# A nanobody against an acidic face of a RidA family protein

Our target, a RidA family protein from Halobacteria: MTRRAINPDGLVDAPSIGYNHAIVEDGTLYTSGQVGWDAEFELAGDDIRSQTRQAFENVETLLADLDLGLDDVTKVTAHIVDPPARRDGFFEVWNEVYPEQPYPCLTILGTHGLAQEDFLVELEVEAPVEE

Our starting nanobody: QVQLVESGGGLVQAGDSLTLSCAASGRTIKYYDMGWFRQHPGKEREFVASIDWKGGSTYYADSVKGRFTISRDDVKNMVYLQMNSLKPEDTAVYYCAAVRLSSDLADARKFLYWGQGTQVTVSS

Predicted starting complex, target first:
């Protein structure tokens, strides 16, 4: 099998729930959505800024397992609950993470809700993995 | 991927000073939080000092406060640890570490990118 599953110790135990945090296959990283909770299923806070920061920390932990960093991300898809209320807070964190080039692609989608009522943001990322 | 290489370690006598350097490559450290950790034989890595990327706020372990100074030079892509009044208890392998996002700059588990380490030995 050429597919490799990536599940770092610093994140929730995704396989116990029935999925992987990321898959690497044929030079491409595919990630599951990362939400604003820690490895113990505790939300970082009840606000968009806290949850977005934690979600990016989780993405960074995933990437570091592959000897990659946030600057290697090519695309971010952000799912945000009620974007008019939360867009500015999301972008405060985004600008902290990506203050200058190189920027990834960014798509922001609004949603009525995520997998749990308290989740405000979920990040999917893509990155190349050099062979 | 940021890569880190420590230098400046060696054998010194108690009371001496020593400056450790951490050279970063592959990425600028301009937006990274940086830290120094050390490992005594048979023990886990312990926090020494850290410096955030915003504003340069510094943090120190109680055991080194007042004796050690962390600094950064983002233009040269360097981090330094000035170690004064060295004691035999400071003998350890010293590691430079980096991370973009962390909730705790004194927790080694929150740092994701590490150097290979440099040995500091302080004789009585």
């Amino acid at each position: 099998m050429t597919r490799r599953a990536i599940n770092p110790d610093g994140l929730v135990d995704a396989p116990s729930i029935g999925y992987n945090h990321a898959i690497v296959e044929d030079g491409t990283l595919y990630t599951s959505g990362q939400v604003g909770w820690d490895a113990e299923f505790e939300l970082a806070g009840d606000d968009i800024r806290s949850q977005t920061r934690q979600a990016f920390e989780n993405v960074e932990t995933l990437l570091a397992d592959l000897d990659l960093g946030l600057d290697d991300v090519t695309k971010v898809t952000a799912h945000i609950v009620d974007p008019p209320a939360r867009r500015d807070g999301f972008f405060e964190v985004w600008n902290e993470v990506y203050p200058e080039q190189p920027y990834p692609c960014l798509t922001i989608l609004g949603t009525h809700g995520l997998a749990q009522e308290d989740f405000l943001v979920e990040l999917e990322v893509e990155a190349p993995v050099e062979e | 991927q940021v890569q880190l290489v420590e230098s400046g370690g060696g054998l010194v006598q108690a009371g001496d000073s020593l400056t450790l350097s951490c050279a970063a490559s592959g990425r600028t450290i301009k937006y990274y939080d940086m830290g120094w950790f050390r490992q005594h034989p048979g023990k886990e890595r312990e926090f020494v000092a850290s410096i955030d990327w915003k504003g340069g706020s510094t943090y120190y372990a109680d055991s080194v406060k007042g004796r050690f100074t962390i600094s950064r030079d983002d233009v040269k892509n360097m981090v330094y640890l000035q170690m004064n009044s060295l004691k035999p208890e400071d003998t350890a392998v010293y590691y430079c570490a980096a991370v973009r996002l962390s909730s705790d700059l004194a927790d080694a588990r929150k740092f994701l990118y590490w150097g290979q380490g440099t040995q500091v030995t302080v004789s009585s």

The site was a largely helical surface, rich in carboxylates such as the target's Glu57, Glu60, Asp71, Asp72 and Glu100, with hydrophobic Phe56, Leu70 and Val97 among them. Numbering runs sequentially along each chain, without an antibody scheme.

Everything you will see, from structures to changes in binding, was predicted rather than measured. Each trial made replacements in the baseline, the best nanobody up to that point.

## CDR1 and its CDR3 neighbors

Trial 1 combined Arg27Tyr, Ser102Thr and Leu112His, and predicted affinity fell. Arg27 had formed salt bridges with target Asp71 and Asp72, Leu112 had rested against target Glu60 and Ala64, and Ser102 had only grazed the surface. The variant could not be placed reliably, so we could not single out a cause.

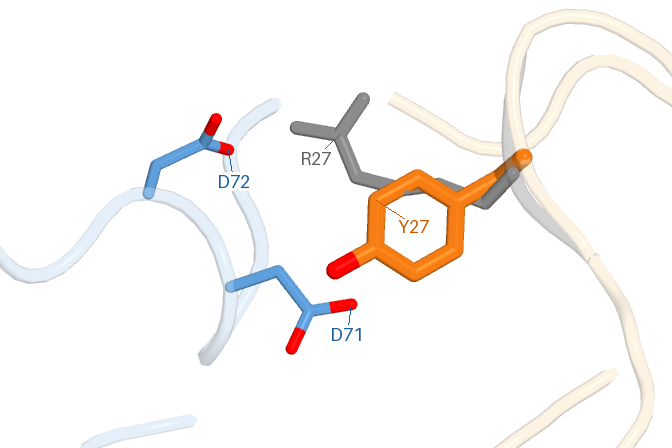
Arg27Tyr, overlaid on the earlier pose near Asp71 and Asp72, with the old side chain gray, the new one orange and target residues blue. Only one of the repeated predictions is pictured each time, with dashes for its possible hydrogen bonds; the discussion ignores those that don't recur across predictions.

Trial 2, with Tyr31Leu, Leu101Ile and Leu112His, came out ahead in the prediction. Leu31 kept contact with target Pro99 but not Glu100, which now paired with the binder's Lys30. Branched Ile101 traded target Leu70 and Val97 for Arg53. His112 added a hydrogen bond to target Thr61, something leucine's side chain cannot offer, and binder Ser103 gained one to Glu57. These polar contacts may have helped, and all three replacements entered the baseline together.

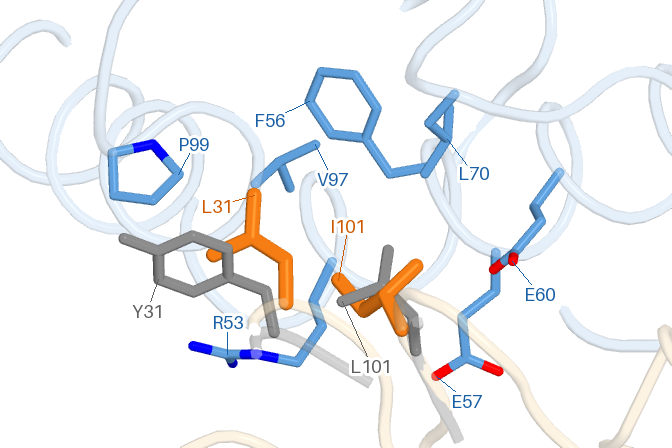
Leu101Ile and Tyr31Leu among target Arg53, Phe56, Glu57, Glu60, Leu70, Val97 and Pro99.

In trial 3, Lys30Ala was computed to be favorable and was kept. It removed the salt bridge to target Glu100 and put nothing in its place, so the contacts did not explain the gain.

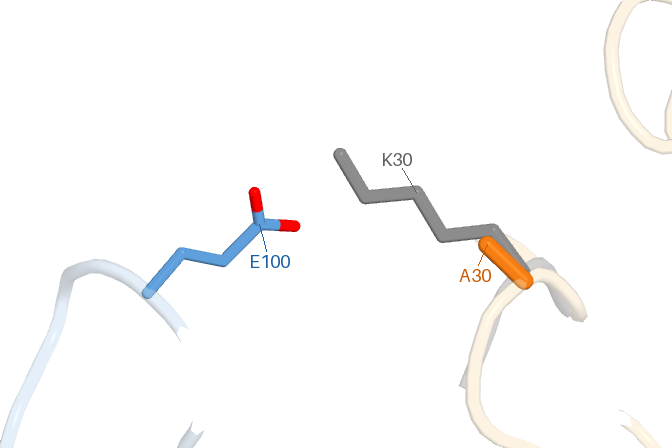
Lys30Ala beside target Glu100.

Trial 4 tried Arg27Asn, which was predicted to be deleterious. Arginine's packing and salt bridges gave way to a hydrogen bond with target Asp71, and the binder's Tyr32 lost its own bond to that residue. Ile101 also shifted from target Arg53 to Leu70. Asparagine was perhaps too short to cover the aspartate pair, and Arg27 stayed.

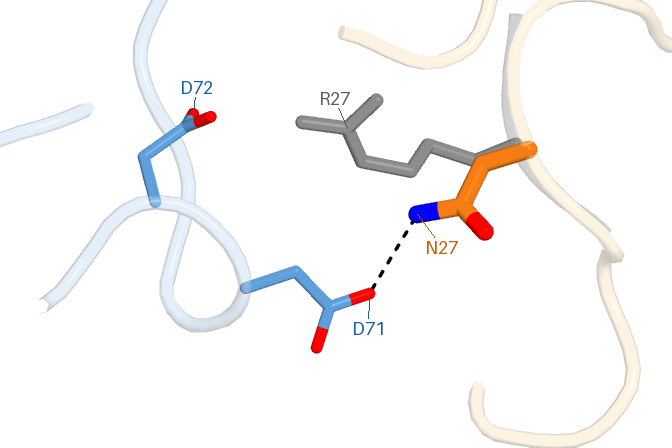
Arg27Asn near target Asp71 and Asp72.

## Around Glu60 and Asp71

With Arg100His, in trial 5, predicted affinity fell sharply. Consider what the binder's Arg100 had been doing: it lay against target Glu60 and Leu70, formed a salt bridge with Asp71, and hydrogen-bonded to the backbone of Val97, while its own backbone bonded to Glu60. Histidine, shorter and mostly uncharged, probably could not span those partners. No dependable pose emerged, and the baseline stood.

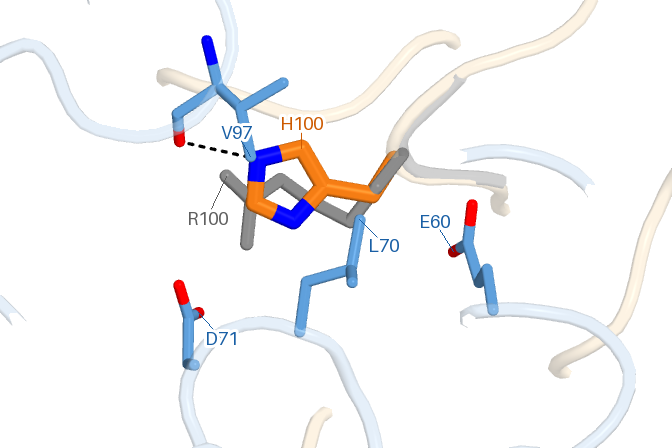
Arg100His among target Glu60, Leu70, Asp71 and Val97.

Trial 6 brought together Arg27Tyr, Ala30Lys and Ala106Val, a set predicted to be beneficial. Tyr27 gave up the salt bridges but still lay against target Asp71 and hydrogen-bonded to Asp72. Lys30 paired with target Glu100 again, while Val106 made no lasting contact. The binder's Tyr113 also gained packing and a hydrogen bond with target Glu60. All three were carried forward, though none could be credited alone, especially since removing Lys30 had helped earlier.

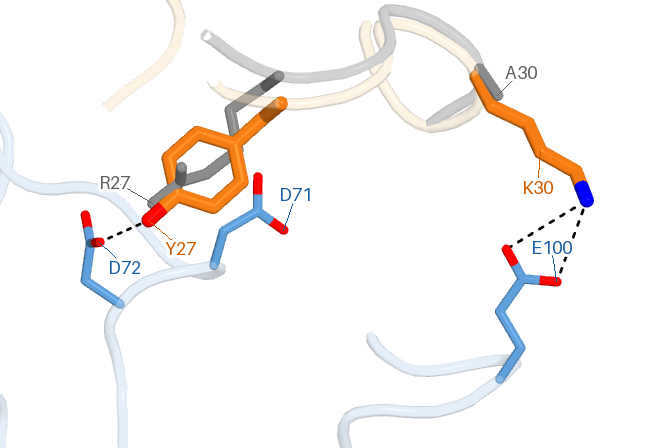
Arg27Tyr and Ala30Lys with target Asp71, Asp72 and Glu100.

Trial 7, combining Lys30Thr, Leu31Gln and Tyr113Arg, came out far behind in the prediction and was dropped. At stake were Lys30's salt bridge, Leu31's contact with target Pro99, and Tyr113's hold on target Glu60, Ala64 and the Leu68 backbone. Without a trustworthy pose, we could not tell which mattered, but adding an arginine near carboxylates evidently guaranteed nothing.

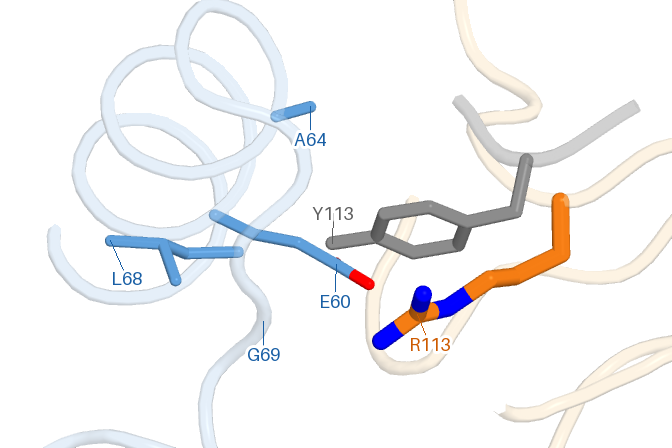
Tyr113Arg near target Glu60, Ala64, Leu68 and Gly69.

Trial 8 restored three starting residues through Tyr27Arg, Ile101Leu and His112Leu, and was computed to be strongly unfavorable. Arg27 recovered its salt bridges, and Leu101 again reached target Leu70 and Val97. But Leu112 lacked the hydrogen bond to target Thr61, the binder's Tyr32 let go of Asp71, and its Ser103 and Lys110 lost polar contacts with Glu57. This wider network may have outweighed what was recovered, and the baseline held.

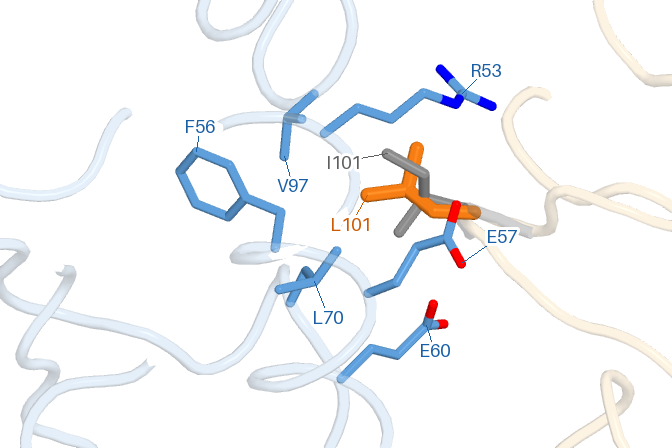
Ile101Leu among target Arg53, Phe56, Glu57, Glu60, Leu70 and Val97.

Trial 9 made Arg100Ser, Ser103Asn and Tyr113Trp, and predicted affinity fell steeply, ruling the set out. The pose was uncertain. Serine presumably lacked arginine's reach to target Asp71 and Val97, but the other replacements could also have upset hydrogen bonds to target Glu57, Glu60 and Leu68.

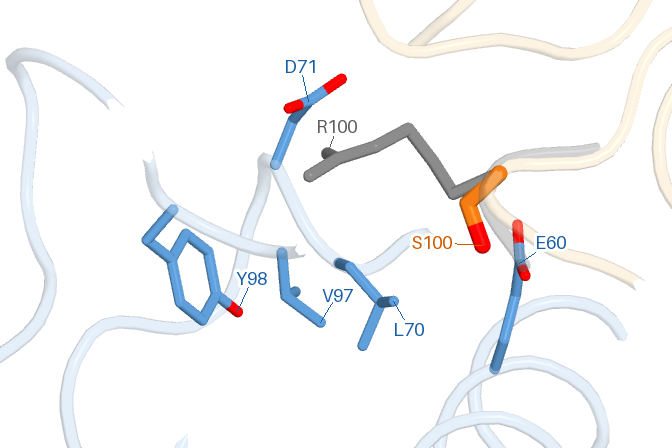
Arg100Ser, overlaid on the earlier pose, with target Glu60, Leu70, Asp71, Val97 and Tyr98.

In trial 10, Tyr27His, Leu31Asp and Ile101Leu were predicted to be highly deleterious and were discarded. The old side chains had touched target Asp71 and Asp72, Pro99, and the patch around Phe56, respectively. Asp31 may have been repelled by nearby target Glu100, though with no reliable pose that remained a guess.

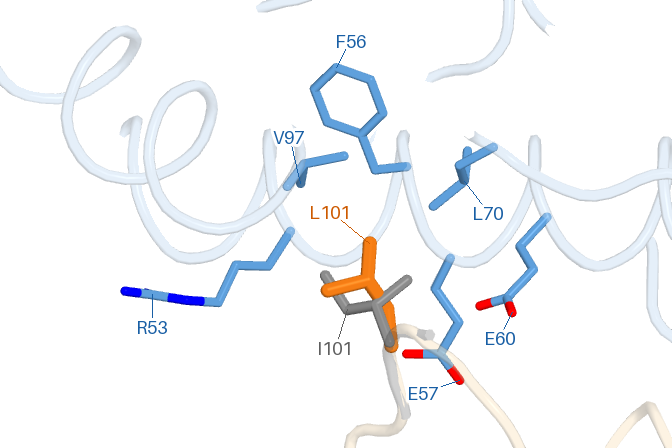
Ile101Leu with target Arg53, Phe56, Glu57, Glu60, Leu70 and Val97.

Trial 11 tested Tyr32Phe, Arg100Lys and Tyr113His, which finished far behind the baseline in the prediction. Phenylalanine lacks the hydroxyl that had bonded to target Asp71. Lysine keeps the charge but loses arginine's broad, hydrogen-bonding guanidinium group, and histidine has less reach than tyrosine had toward target Glu60 and Leu68. Any of these could have contributed, as the variant found no convincing placement.

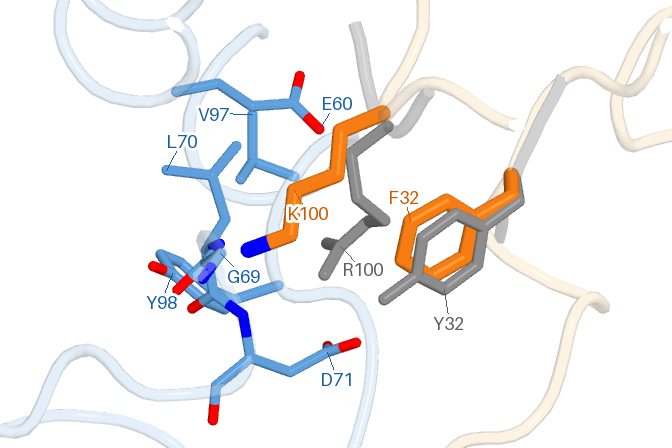
Arg100Lys and Tyr32Phe, overlaid on the earlier pose, near target Glu60, Gly69, Leu70, Asp71, Val97 and Tyr98.

## The Glu57 side and CDR2

Trial 12 isolated Ser102Thr, which was computed to be unfavorable. Both residues merely brushed target Glu57, yet the binder's Tyr113 lost its packing and hydrogen bond with Glu60. The extra methyl group may have nudged CDR3, and might also have hurt in trial 1. Serine remained.

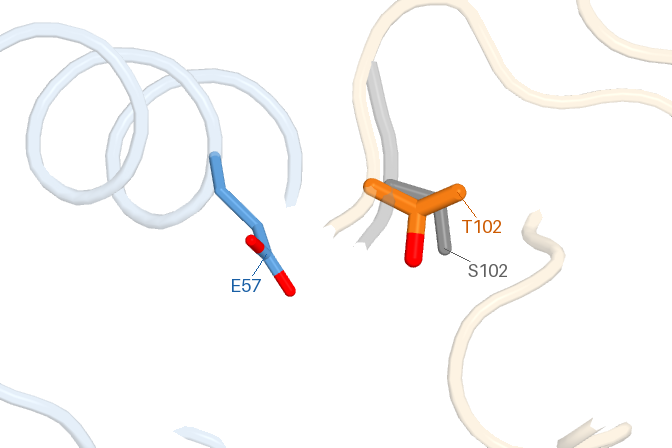
Ser102Thr beside target Glu57.

With Gly55Asp in trial 13, predicted affinity rose, and the replacement joined the baseline. Neither residue at this CDR2 position made steady contact with the target. An effect on loop shape was conceivable, but the contacts offered no explanation.

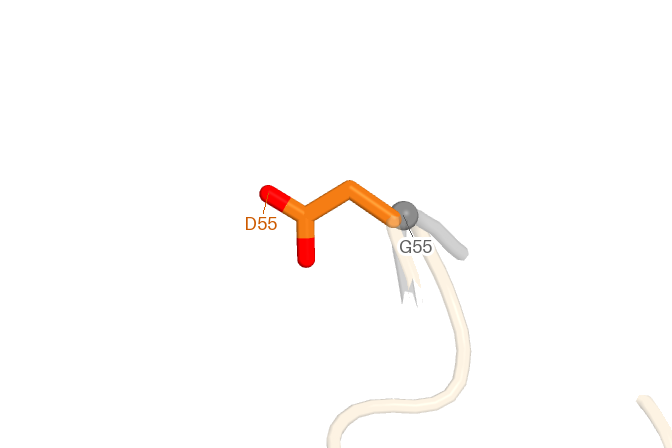
Gly55Asp, with no target residue close enough to be drawn.

Trial 14, Ser103Arg, came out behind in the prediction. Arginine kept the backbone bond to target Glu57, replaced serine's side-chain hydrogen bond with a salt bridge, and reached target Ala44 and Gln54. Meanwhile, the binder's Lys110 lost its salt bridge to Glu57. The two cations may have competed for one carboxylate, and Ser103 was retained.

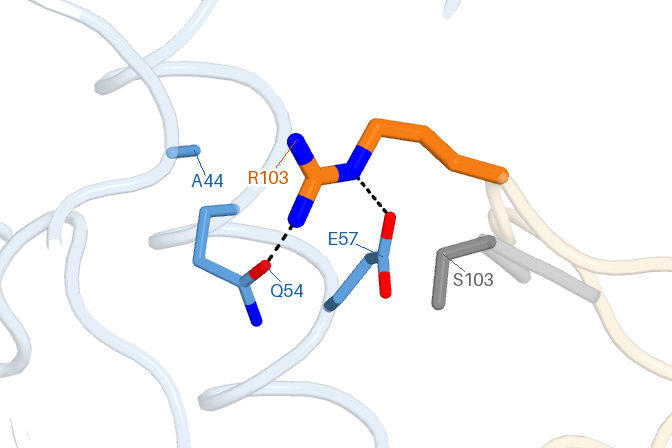
Ser103Arg with target Ala44, Gln54 and Glu57.

In trial 15, Lys110Asp was predicted to be deleterious, so lysine stayed. The salt bridge to target Glu57 disappeared, and aspartate found no stable partner, as we might expect from a negative charge facing an acidic surface.

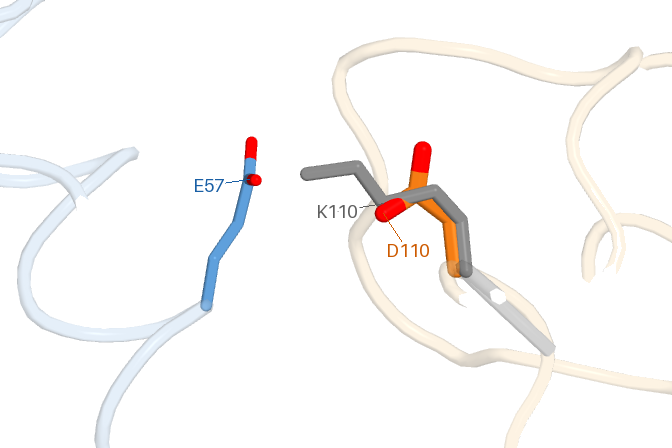
Lys110Asp near target Glu57.

## The interface as a whole

The best design came from trial 13: QVQLVESGGGLVQAGDSLTLSCAASGYTIKLYDMGWFRQHPGKEREFVASIDWKDGSTYYADSVKGRFTISRDDVKNMVYLQMNSLKPEDTAVYYCAAVRISSDLVDARKFHYWGQGTQVTVSS

It carried Arg27Tyr, Tyr31Leu, Gly55Asp, Leu101Ile, Ala106Val and Leu112His. Its predicted affinity was far above that of the starting nanobody, although the modelled interface was only moderately confident.

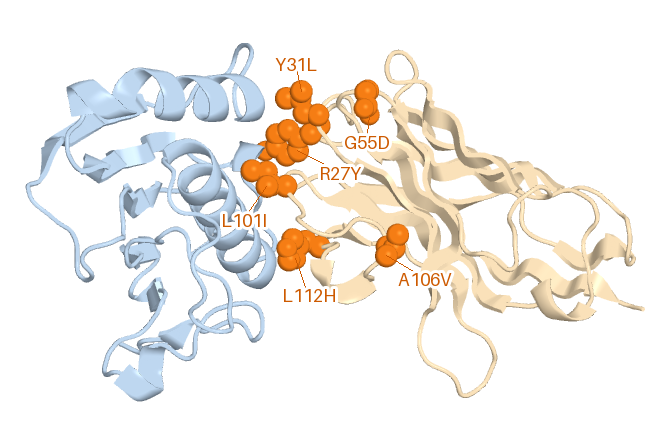
The final complex, with the target pale blue, the binder pale orange and side chains that differ from the start as orange spheres.

So what does this target want from a binder? The predictions favored a CDR3 anchored by Arg100, reaching target Asp71 and the Val97 backbone. At target Glu57, they favored a small hydrogen-bonding Ser103 alongside a positive Lys110, with Ser102 left small.

The preferred designs also had hydrophobic Ile101 against target Phe56, and His112 and Tyr113 combining packing with hydrogen bonds around target Glu60 and Thr61. In CDR1, they had Tyr27 and Tyr32 at the target's aspartate pair and Leu31 on Pro99. These preferences came mostly from combined replacements, so hold them more loosely. The evidence on Lys30 was mixed, and Asp55 helped for reasons unknown.

The predictions argued against replacing Arg100, shortening position 27 to asparagine, branching position 102, or reversing the charge at 110. Above all, they did not reward salt bridges indiscriminately: an arginine at 103 gained one at its neighbor's expense, and predicted affinity fell.